How does a small protein hold on to a surface that offers bare strand backbone, greasy side chains and charges of both signs, all within a short reach? Backbone groups want hydrogen-bonding partners, the greasy patches want to be covered, and each charge wants its opposite or open water. The target posing this problem is an acetyltransferase-like isoleucine patch superfamily enzyme from Alphaproteobacteria, shown here as a sequence that may be only one domain of it. The binder is a minibinder of 75 residues. Every structure and every outcome described here is computed; none has been measured in a laboratory.

Target sequence: MKGVKVRDRVICDGLSPSIGTAGLLELGSRTSFRGKRRRTRLGAADGATLRIGDRCFINSGTVIEASSRIEIGSRTKIGDEVLILDSNYHEVSEGAGVKSAPIAIGRNVWIGNRAIILPGVSVGDHSVIAAGSVVTRDVPARAVVAGNPARVVRDVACSDTYVRP
Starting binder, the first parent: MKKRYVILYLSDQEYGMEIARNEDELSKALEKLFNSDPPNLELIVYEIADDDEIAKAKKSFPERKKAYEERRRRR

Predicted structure:
């Protein structure tokens, strides 16, 4: 499977995203991108999938590159210059190979500016990733995490149907 | 039967309507469109259930273009 699929409507404020689709890229309905001076970058390597859900917002300069699989749930908002990369691209230890592991980001998540999401991380629904955080481990649903490495700093109180304005 | 699509795009530099006769045509058109970096792009894609929807899309396009131009003036 490869190529670009759009479920309905995409809106760009400024520059449109730069696309690389050796694999599959799916964009949900009413997902929007902002590109003020720096384009977002969306890519899926051969055999990989990048799926972005409905009504997401992705801000300027953010890079999302799938080497295996990256999924982002509906209504998730992603800030400026965020890095979401499911591969280290280089072998860490001799003979270990290049590590890739899927990233799953839930629905109604807020990812702050310049956050970095590492391979293999799952981020639960309704969570907040504070600006500048480096997320090395799974984030529970309804959690606020911050720091490098990110740690849970408090809970988010909301219903299952809550949508951040 | 292969799925067919209307691609409707509006931007500050260009606007148009295209018919993609299969998913492969759709994907190639979308990748080209995004990578040409049209400013303030509004993109609408929908699957065509029957040939009457093609005529409806063509007939409705002038109003969509007018609405886009109005939204841009307010910004």
């Amino acid at each position: 499977m490869k190529g670009v699929k759009v479920r309905d409507r995409v809106i760009c404020d400024g520059l449109s995203p730069s696309i690389g689709t050796a694999g599959l890229l799916e964009l949900g309905s009413r997902t929007s991108f902002r590109g003020k001076r720096r384009r977002t970058r969306l890519g899926a390597a051969d055999g990989a999938t990048l799926r972005i859900g409905d009504r997401c917002f992705i801000n300027s300069g953010t890079v999302i590159e799938a080497s295996s699989r990256i999924e982002i749930g509906s209504r998730t908002k992603i800030g400026d210059e965020v890095l979401i990369l499911d591969s280290n691209y280089h072998e860490v230890s001799e003979g270990a190979g290049v590590k890739s592991a899927p990233i799953a980001i839930g629905r109604n998540v807020w990812i702050g500016n310049r956050a970095i999401i590492l391979p293999g991380v799952s981020v639960g629904d309704h969570s907040v990733i504070a600006a500048g955080s480096v997320v090395t481990r799974d984030v529970p649903a309804r959690a606020v995490v911050a720091g490098n490495p990110a740690r849970v700093v408090r809970d988010v109180a909301c219903s299952d149907t809550y949508v951040r304005p | 039967m292969k799925k067919r699509y209307v691609i409707l795009y509006l931007s500050d530099q260009e606007y148009g309507m295209e018919i993609a006769r299969n998913e492969d045509e759709l994907s190639k058109a979308l990748e080209k469109l995004f990578n040409s970096d049209p400013p303030n792009l509004e993109l609408i894609v929908y699957e065509i259930a029957d040939d009457d929807e093609i005529a409806k899309a063509k007939k409705s396009f002038p109003e969509r273009k007018k609405a886009y131009e109005e939204r841009r003036r307010r910004r």

What does the parent do at this site, as modelled? Its strand 3 runs beside a target strand, and the backbones of binder L41, L43 and V45 hydrogen-bond with those of target C12, V10 and D8. Helix 1 lies alongside. There, binder F34 sits among target V10, P17, I19 and L27, the side chain of N35 hydrogen-bonds to the backbone of I19, and E23 forms a salt bridge with K5. Each step below changes the current parent, and a substitution is kept only if the prediction improves.

What happens if S27D on helix 1 is combined with L43F and V45I on strand 3?

Prediction: predicted affinity decreases sharply, and the parent stays. S27 had touched target G3 and V4 and hydrogen-bonded to V4's backbone, L43 had covered V6 and V10, and V45 had covered V6. With all three changed, the model finds no dependable placement, so no new contacts can be read. Phenylalanine's extra bulk may be part of the trouble, but the substitutions are not separated.

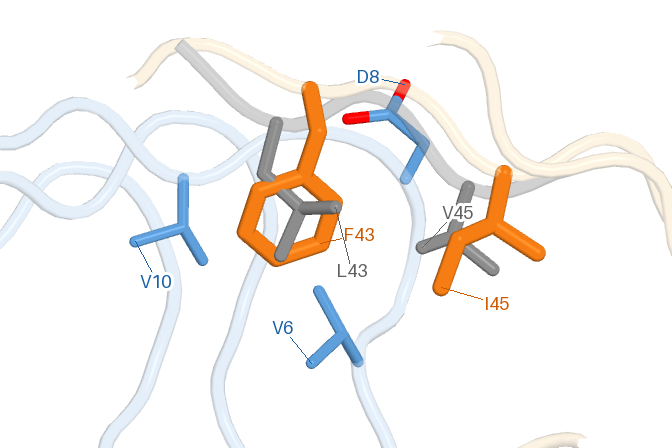
L43F and V45I on the binder, near target V6, D8 and V10, with the old side chains in gray, the new ones in orange and the target's residues in blue. In every panel, a dashed line is a polar contact in that particular model; the text goes by what most predictions agree on, which may be fewer bonds.

Now take N35M on helix 1, N40S in the loop that follows, and V45A on strand 3. Does the interface tolerate them?

Prediction: predicted affinity decreases sharply; the parent is unchanged. The side chains of N35 and N40 had hydrogen-bonded to the backbones of target I19 and G14, while V45 had covered V6. The complex again loses its reliable pose. Methionine cannot replace asparagine's hydrogen bond, a likely contributor, though the blame cannot be divided among the three.

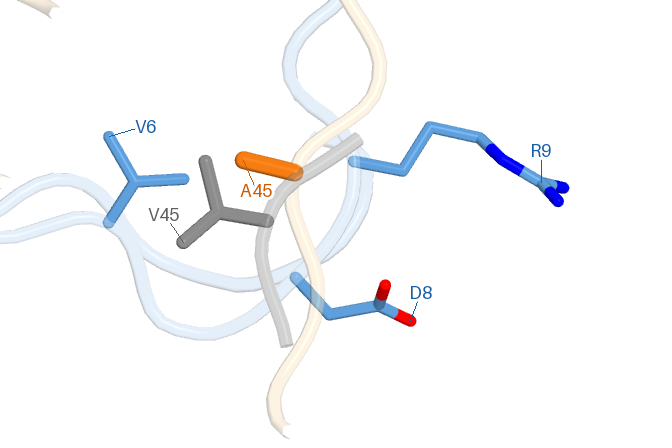
V45A on the binder, near target V6, D8 and R9.

P38 sits in the loop between helix 1 and strand 3. What does P38K do, on its own?

Prediction: predicted affinity increases plainly, and P38K joins the parent. Position 38 itself offers little explanation: proline only grazed target G14 and S16, and lysine only grazes G14. Elsewhere, binder R75 gains a salt bridge with D13, while E31 loses a hydrogen bond to T21 and D37 loses contacts with L15 and S16. The new salt bridge may help, but the contacts do not settle the matter.

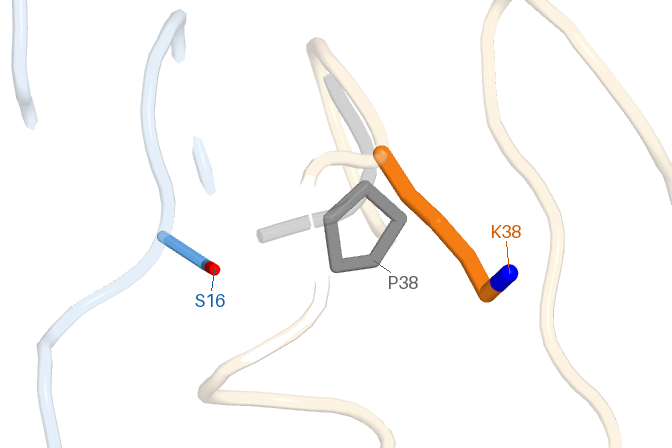
P38K on the binder, near target S16.

At strand position 43, does the shape of a greasy side chain matter? The step is L43I, alone.

Prediction: predicted affinity holds about level, so the parent keeps L43. Before and after, the contact is the same backbone-to-backbone hydrogen bond with target V10. Leucine and isoleucine are similar in size and greasiness, which probably explains the indifference.

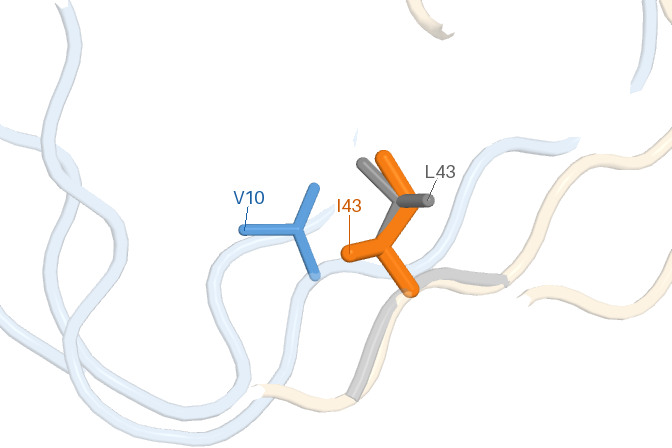
L43I on the binder, near target V10.

Consider E23A and N35D on helix 1 together with L41R on strand 3. What should we expect?

Prediction: predicted affinity decreases sharply, and the parent remains. E23 had held target K5 by a salt bridge, N35 had bonded to I19's backbone, and L41 had rested against C12 beside its backbone pairing. No trustworthy pose survives. Arginine puts a charge where a greasy leucine sat, a plausible cost, but one that cannot be isolated here.

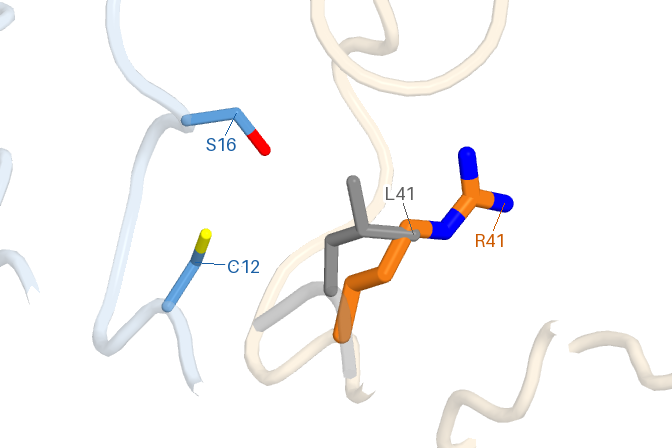
L41R on the binder, near target C12 and S16.

Would a larger aromatic serve helix 1 better? This step makes F34W, along with L41N and E42M on strand 3.

Prediction: a sharp drop, with predicted affinity decreasing and the parent kept. F34 had filled a pocket of target V6, V10, P17, I19 and L27, L41 had covered C12, and E42 had lain against I11. The model no longer places the binder with confidence. Tryptophan may simply be too big for the space phenylalanine fills, though L41N and E42M changed with it.

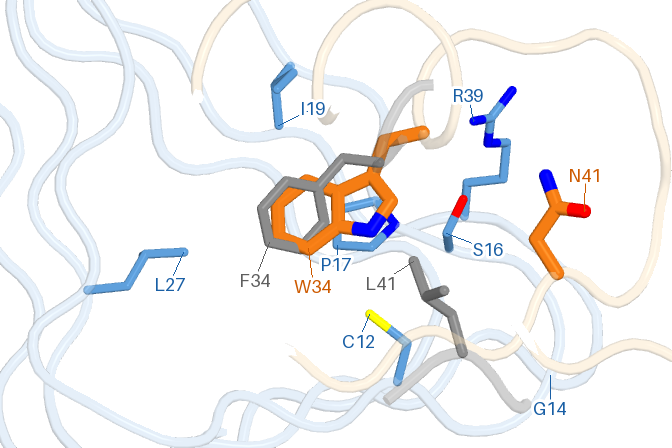
F34W and L41N on the binder, near target C12, G14, S16, P17, I19, L27 and R39.

E31 lies on helix 1. Is its negative charge needed, or will E31Q do?

Prediction: predicted affinity stays about the same, and the parent keeps E31. Glutamate rested against target I19; glutamine does too, and also reaches V4. Since the two side chains are nearly the same size, the charge itself seems to matter little here.

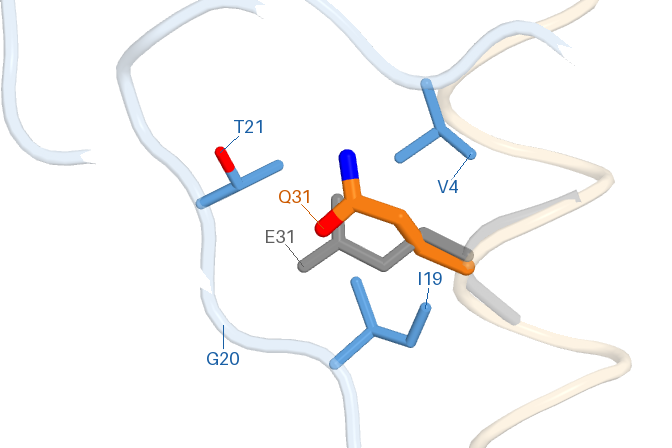
E31Q on the binder, near target V4, I19, G20 and T21.

What if strand 3 takes two large aromatics, E42W and L43Y, while helix 1 takes N35D?

Prediction: predicted affinity decreases sharply, leaving the parent in place. E42 had touched target I11, L43 had paired with V10 through its backbone, and N35 had held I19. None of this can be traced in the new model, which has no settled pose. Crowding by the aromatics is a reasonable suspicion, but N35D is a suspect too.

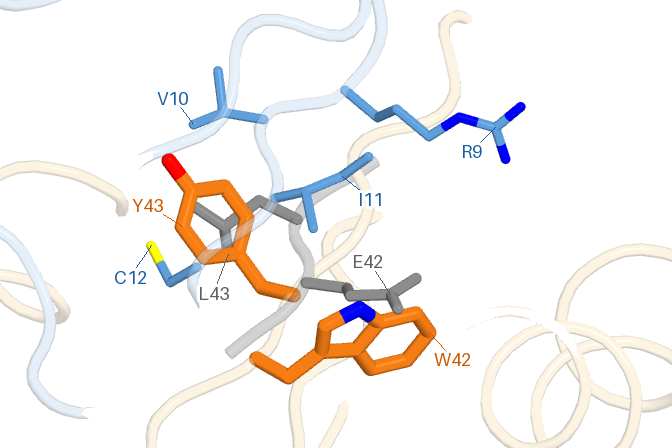
L43Y and E42W on the binder, near target R9, V10, I11 and C12.

Here S27D on helix 1 comes with E42L and I44M on strand 3. Can the strand's new greasy residues carry the set?

Prediction: they do not, as predicted affinity decreases sharply and the parent stands. S27 had touched target G3 and hydrogen-bonded to V4's backbone, E42 had met I11, and I44 had covered R9. The pose is again unreliable. Aspartate brings a charge where serine was neutral, which may hurt, but the contacts do not single out a culprit.

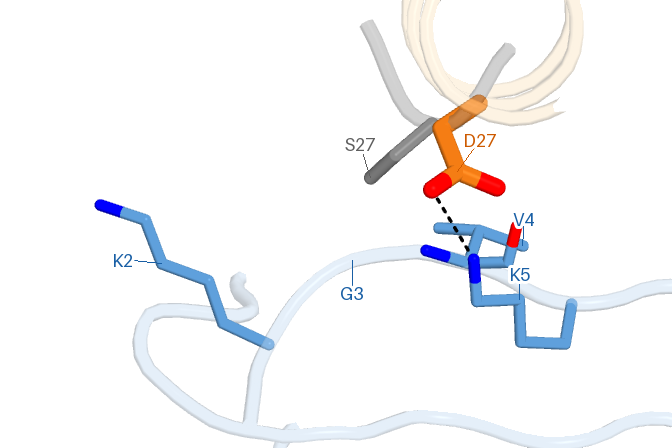
S27D on the binder, near target K2, G3, V4 and K5.

Next come K38Q in the loop, L43I on strand 3 and R64E on helix 2. What does the set do?

Prediction: predicted affinity increases plainly, and all three substitutions enter the parent. Q38 grazes target G14 as K38 did, and I43 keeps the backbone pairing with V10. The visible change is at 64, where arginine had no steady contact and glutamate forms a salt bridge with R9. Opposite charges probably help. L43I alone was neutral on this same parent, but K38Q and R64E are not separated.

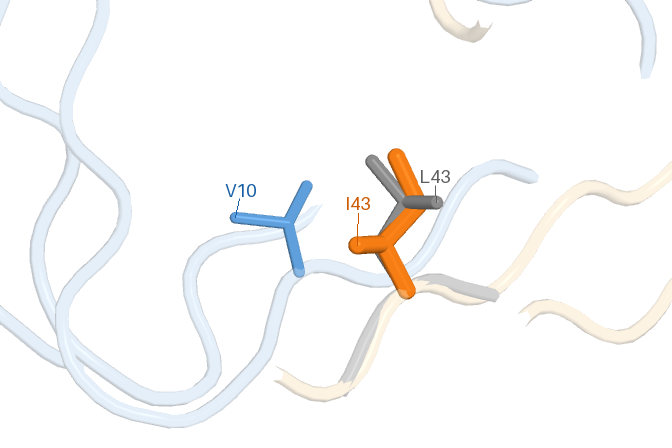
L43I on the binder, near target V10.

How much freedom is there in S27R and E31D on helix 1, with L41M on strand 3?

Prediction: predicted affinity decreases sharply, so the parent holds. This time the contacts can be read. R27 leaves V4's backbone for that of target K2, D31 trades I19 for a hydrogen bond to T21, and M41 keeps its backbone pairing with C12 but no longer covers it. The salt bridges from E23 to K5 and from R75 to D13 vanish. Arginine's positive charge near K2 and K5 may be unwelcome, though the set is not untangled.

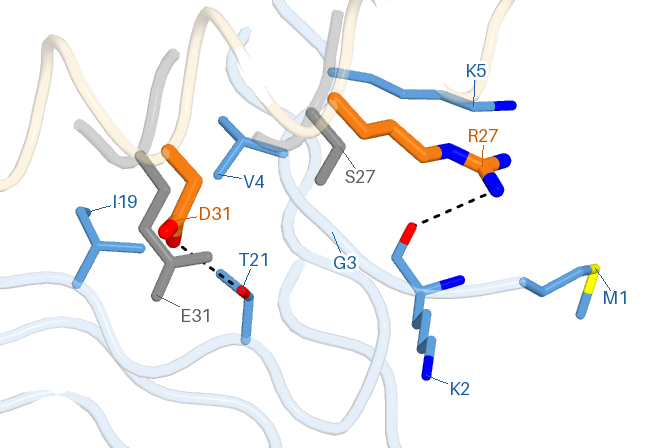
S27R and E31D on the binder, near target M1, K2, G3, V4, K5, I19 and T21.

P39 is in the loop before strand 3. What follows from P39L, with I48V on strand 3 and K66R on helix 2?

Prediction: predicted affinity increases plainly, and the whole set is carried forward. P39 had only brushed target G14, whereas L39 settles against L15. Positions 48 and 66 have no steady target contact before or after. Greasy meeting greasy at 39 is the likeliest source of the gain, but the other two could contribute in ways the contacts don't show.

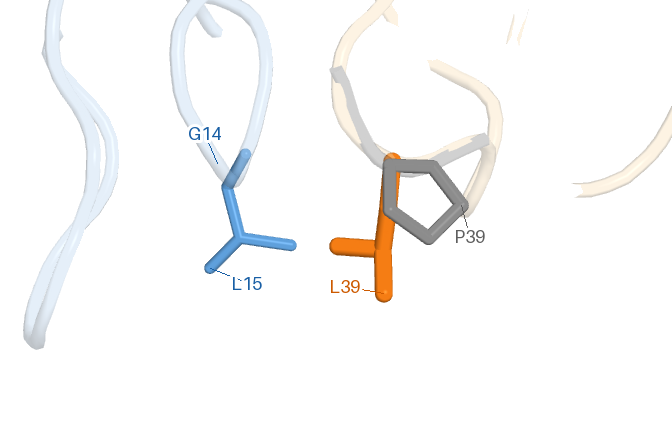
P39L on the binder, near target G14 and L15.

Does more greasiness keep paying? The step is E31L on helix 1, L39F in the loop and R75F near the end of the chain.

Prediction: predicted affinity is essentially unchanged, and the parent stays. L31 touches target V4 as well as I19, and F39 touches G14 as well as L15. Against that, R75's salt bridge with D13 is lost, as is a backbone hydrogen bond from S36 to R39, while R72 gains one to C12's backbone. Gains and losses may cancel.

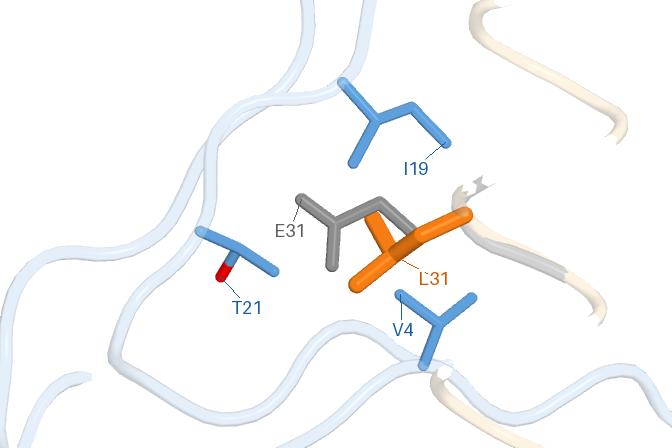
E31L on the binder, near target V4, I19 and T21.

I44 sits on strand 3. What does the polar I44N do, by itself?

Prediction: predicted affinity decreases plainly, and the parent keeps I44. Asparagine still lies against target R9, and E42 even gains a salt bridge with R9. Yet N35 no longer covers I19, L30 leaves K5, and binder R71 comes close to the like-charged R9. Asparagine is less greasy than isoleucine, which probably weakens this spot.

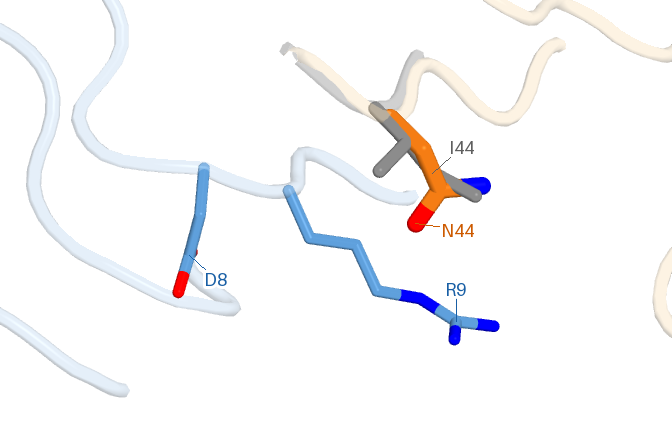
I44N on the binder, near target D8 and R9.

Suppose L30Y and N35K go into helix 1 and I43K into strand 3. Does the site accept them?

Prediction: predicted affinity decreases sharply; the parent is retained. L30 had covered target V4, K5 and V6, N35 had held I19's backbone, and I43 had paired with V10. The model gives no firm pose. Two added lysines place positive charge where neutral side chains sat, a likely but unproven cause.

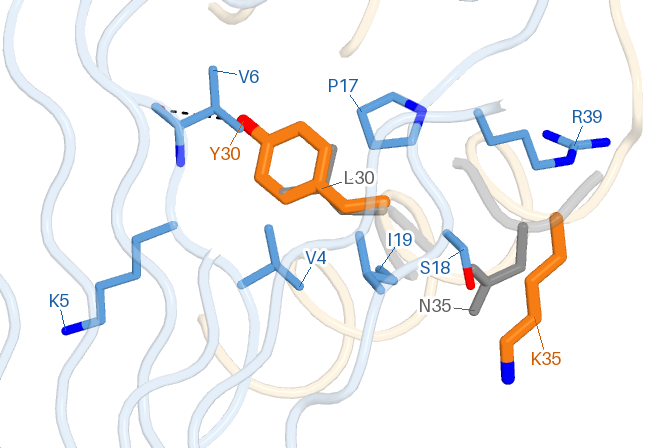
L30Y and N35K on the binder, near target V4, K5, V6, P17, S18, I19 and R39.

Finally, S27N and N35W on helix 1 join I44A on strand 3. What becomes of the contacts?

Prediction: predicted affinity decreases sharply, and the parent stays. N27 keeps serine's contacts with target G3 and V4. W35 still touches I19 but loses the hydrogen bond to its backbone, and A44 only grazes D8 and R9. Backbone hydrogen bonds from F34 and S36 to R39 go, as does E64's salt bridge with R9. Alanine is probably too small to cover R9, though N35W may cost as much.

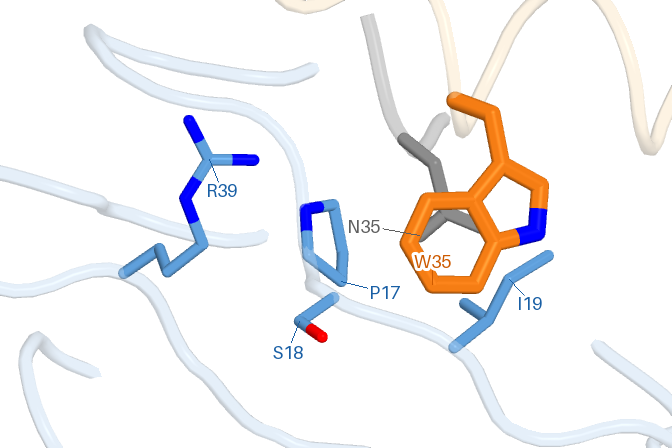
N35W on the binder, near target P17, S18, I19 and R39.

So the last parent is the best design, carrying P38Q, P39L, L43I, I48V, R64E and K66R. Against the start, its predicted affinity increases greatly.

Final binder: MKKRYVILYLSDQEYGMEIARNEDELSKALEKLFNSDQLNLEIIVYEVADDDEIAKAKKSFPEEKRAYEERRRRR

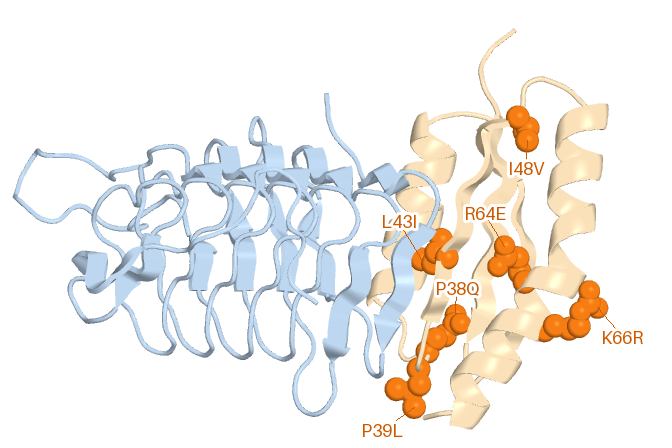
The whole final complex, with the target in pale blue, the binder in pale orange and the side chains that differ from the start as orange spheres.

What, then, does this target want from a binder? The predictions favor a strand that pairs with the backbones of target D8, V10 and C12, with a medium-sized greasy residue at 43, where leucine and isoleucine serve equally. They favor isoleucine at 44 over R9, since asparagine alone is worse there. On the helix, they favor keeping asparagine at 35 for I19's backbone: every replacement tried there falls in a set that fails sharply, though never alone. The same caution applies to F34 in its greasy pocket, to L41 against C12, and to S27, where asparagine at least preserves the contacts.

Where is there room? Position 31 tolerates glutamine, and leucine in company. In the loop, 38 accepts lysine or glutamine, and 39 seems to suit a greasy residue facing L15. Glutamate at 64, opposite R9, looks useful, while the salt bridge from R75 to D13 looks dispensable, since a set that loses it holds level. What the predictions advise against is charge or large aromatics on the pairing strand, and changing several contact residues at once, which leaves the cause of any loss hard to find.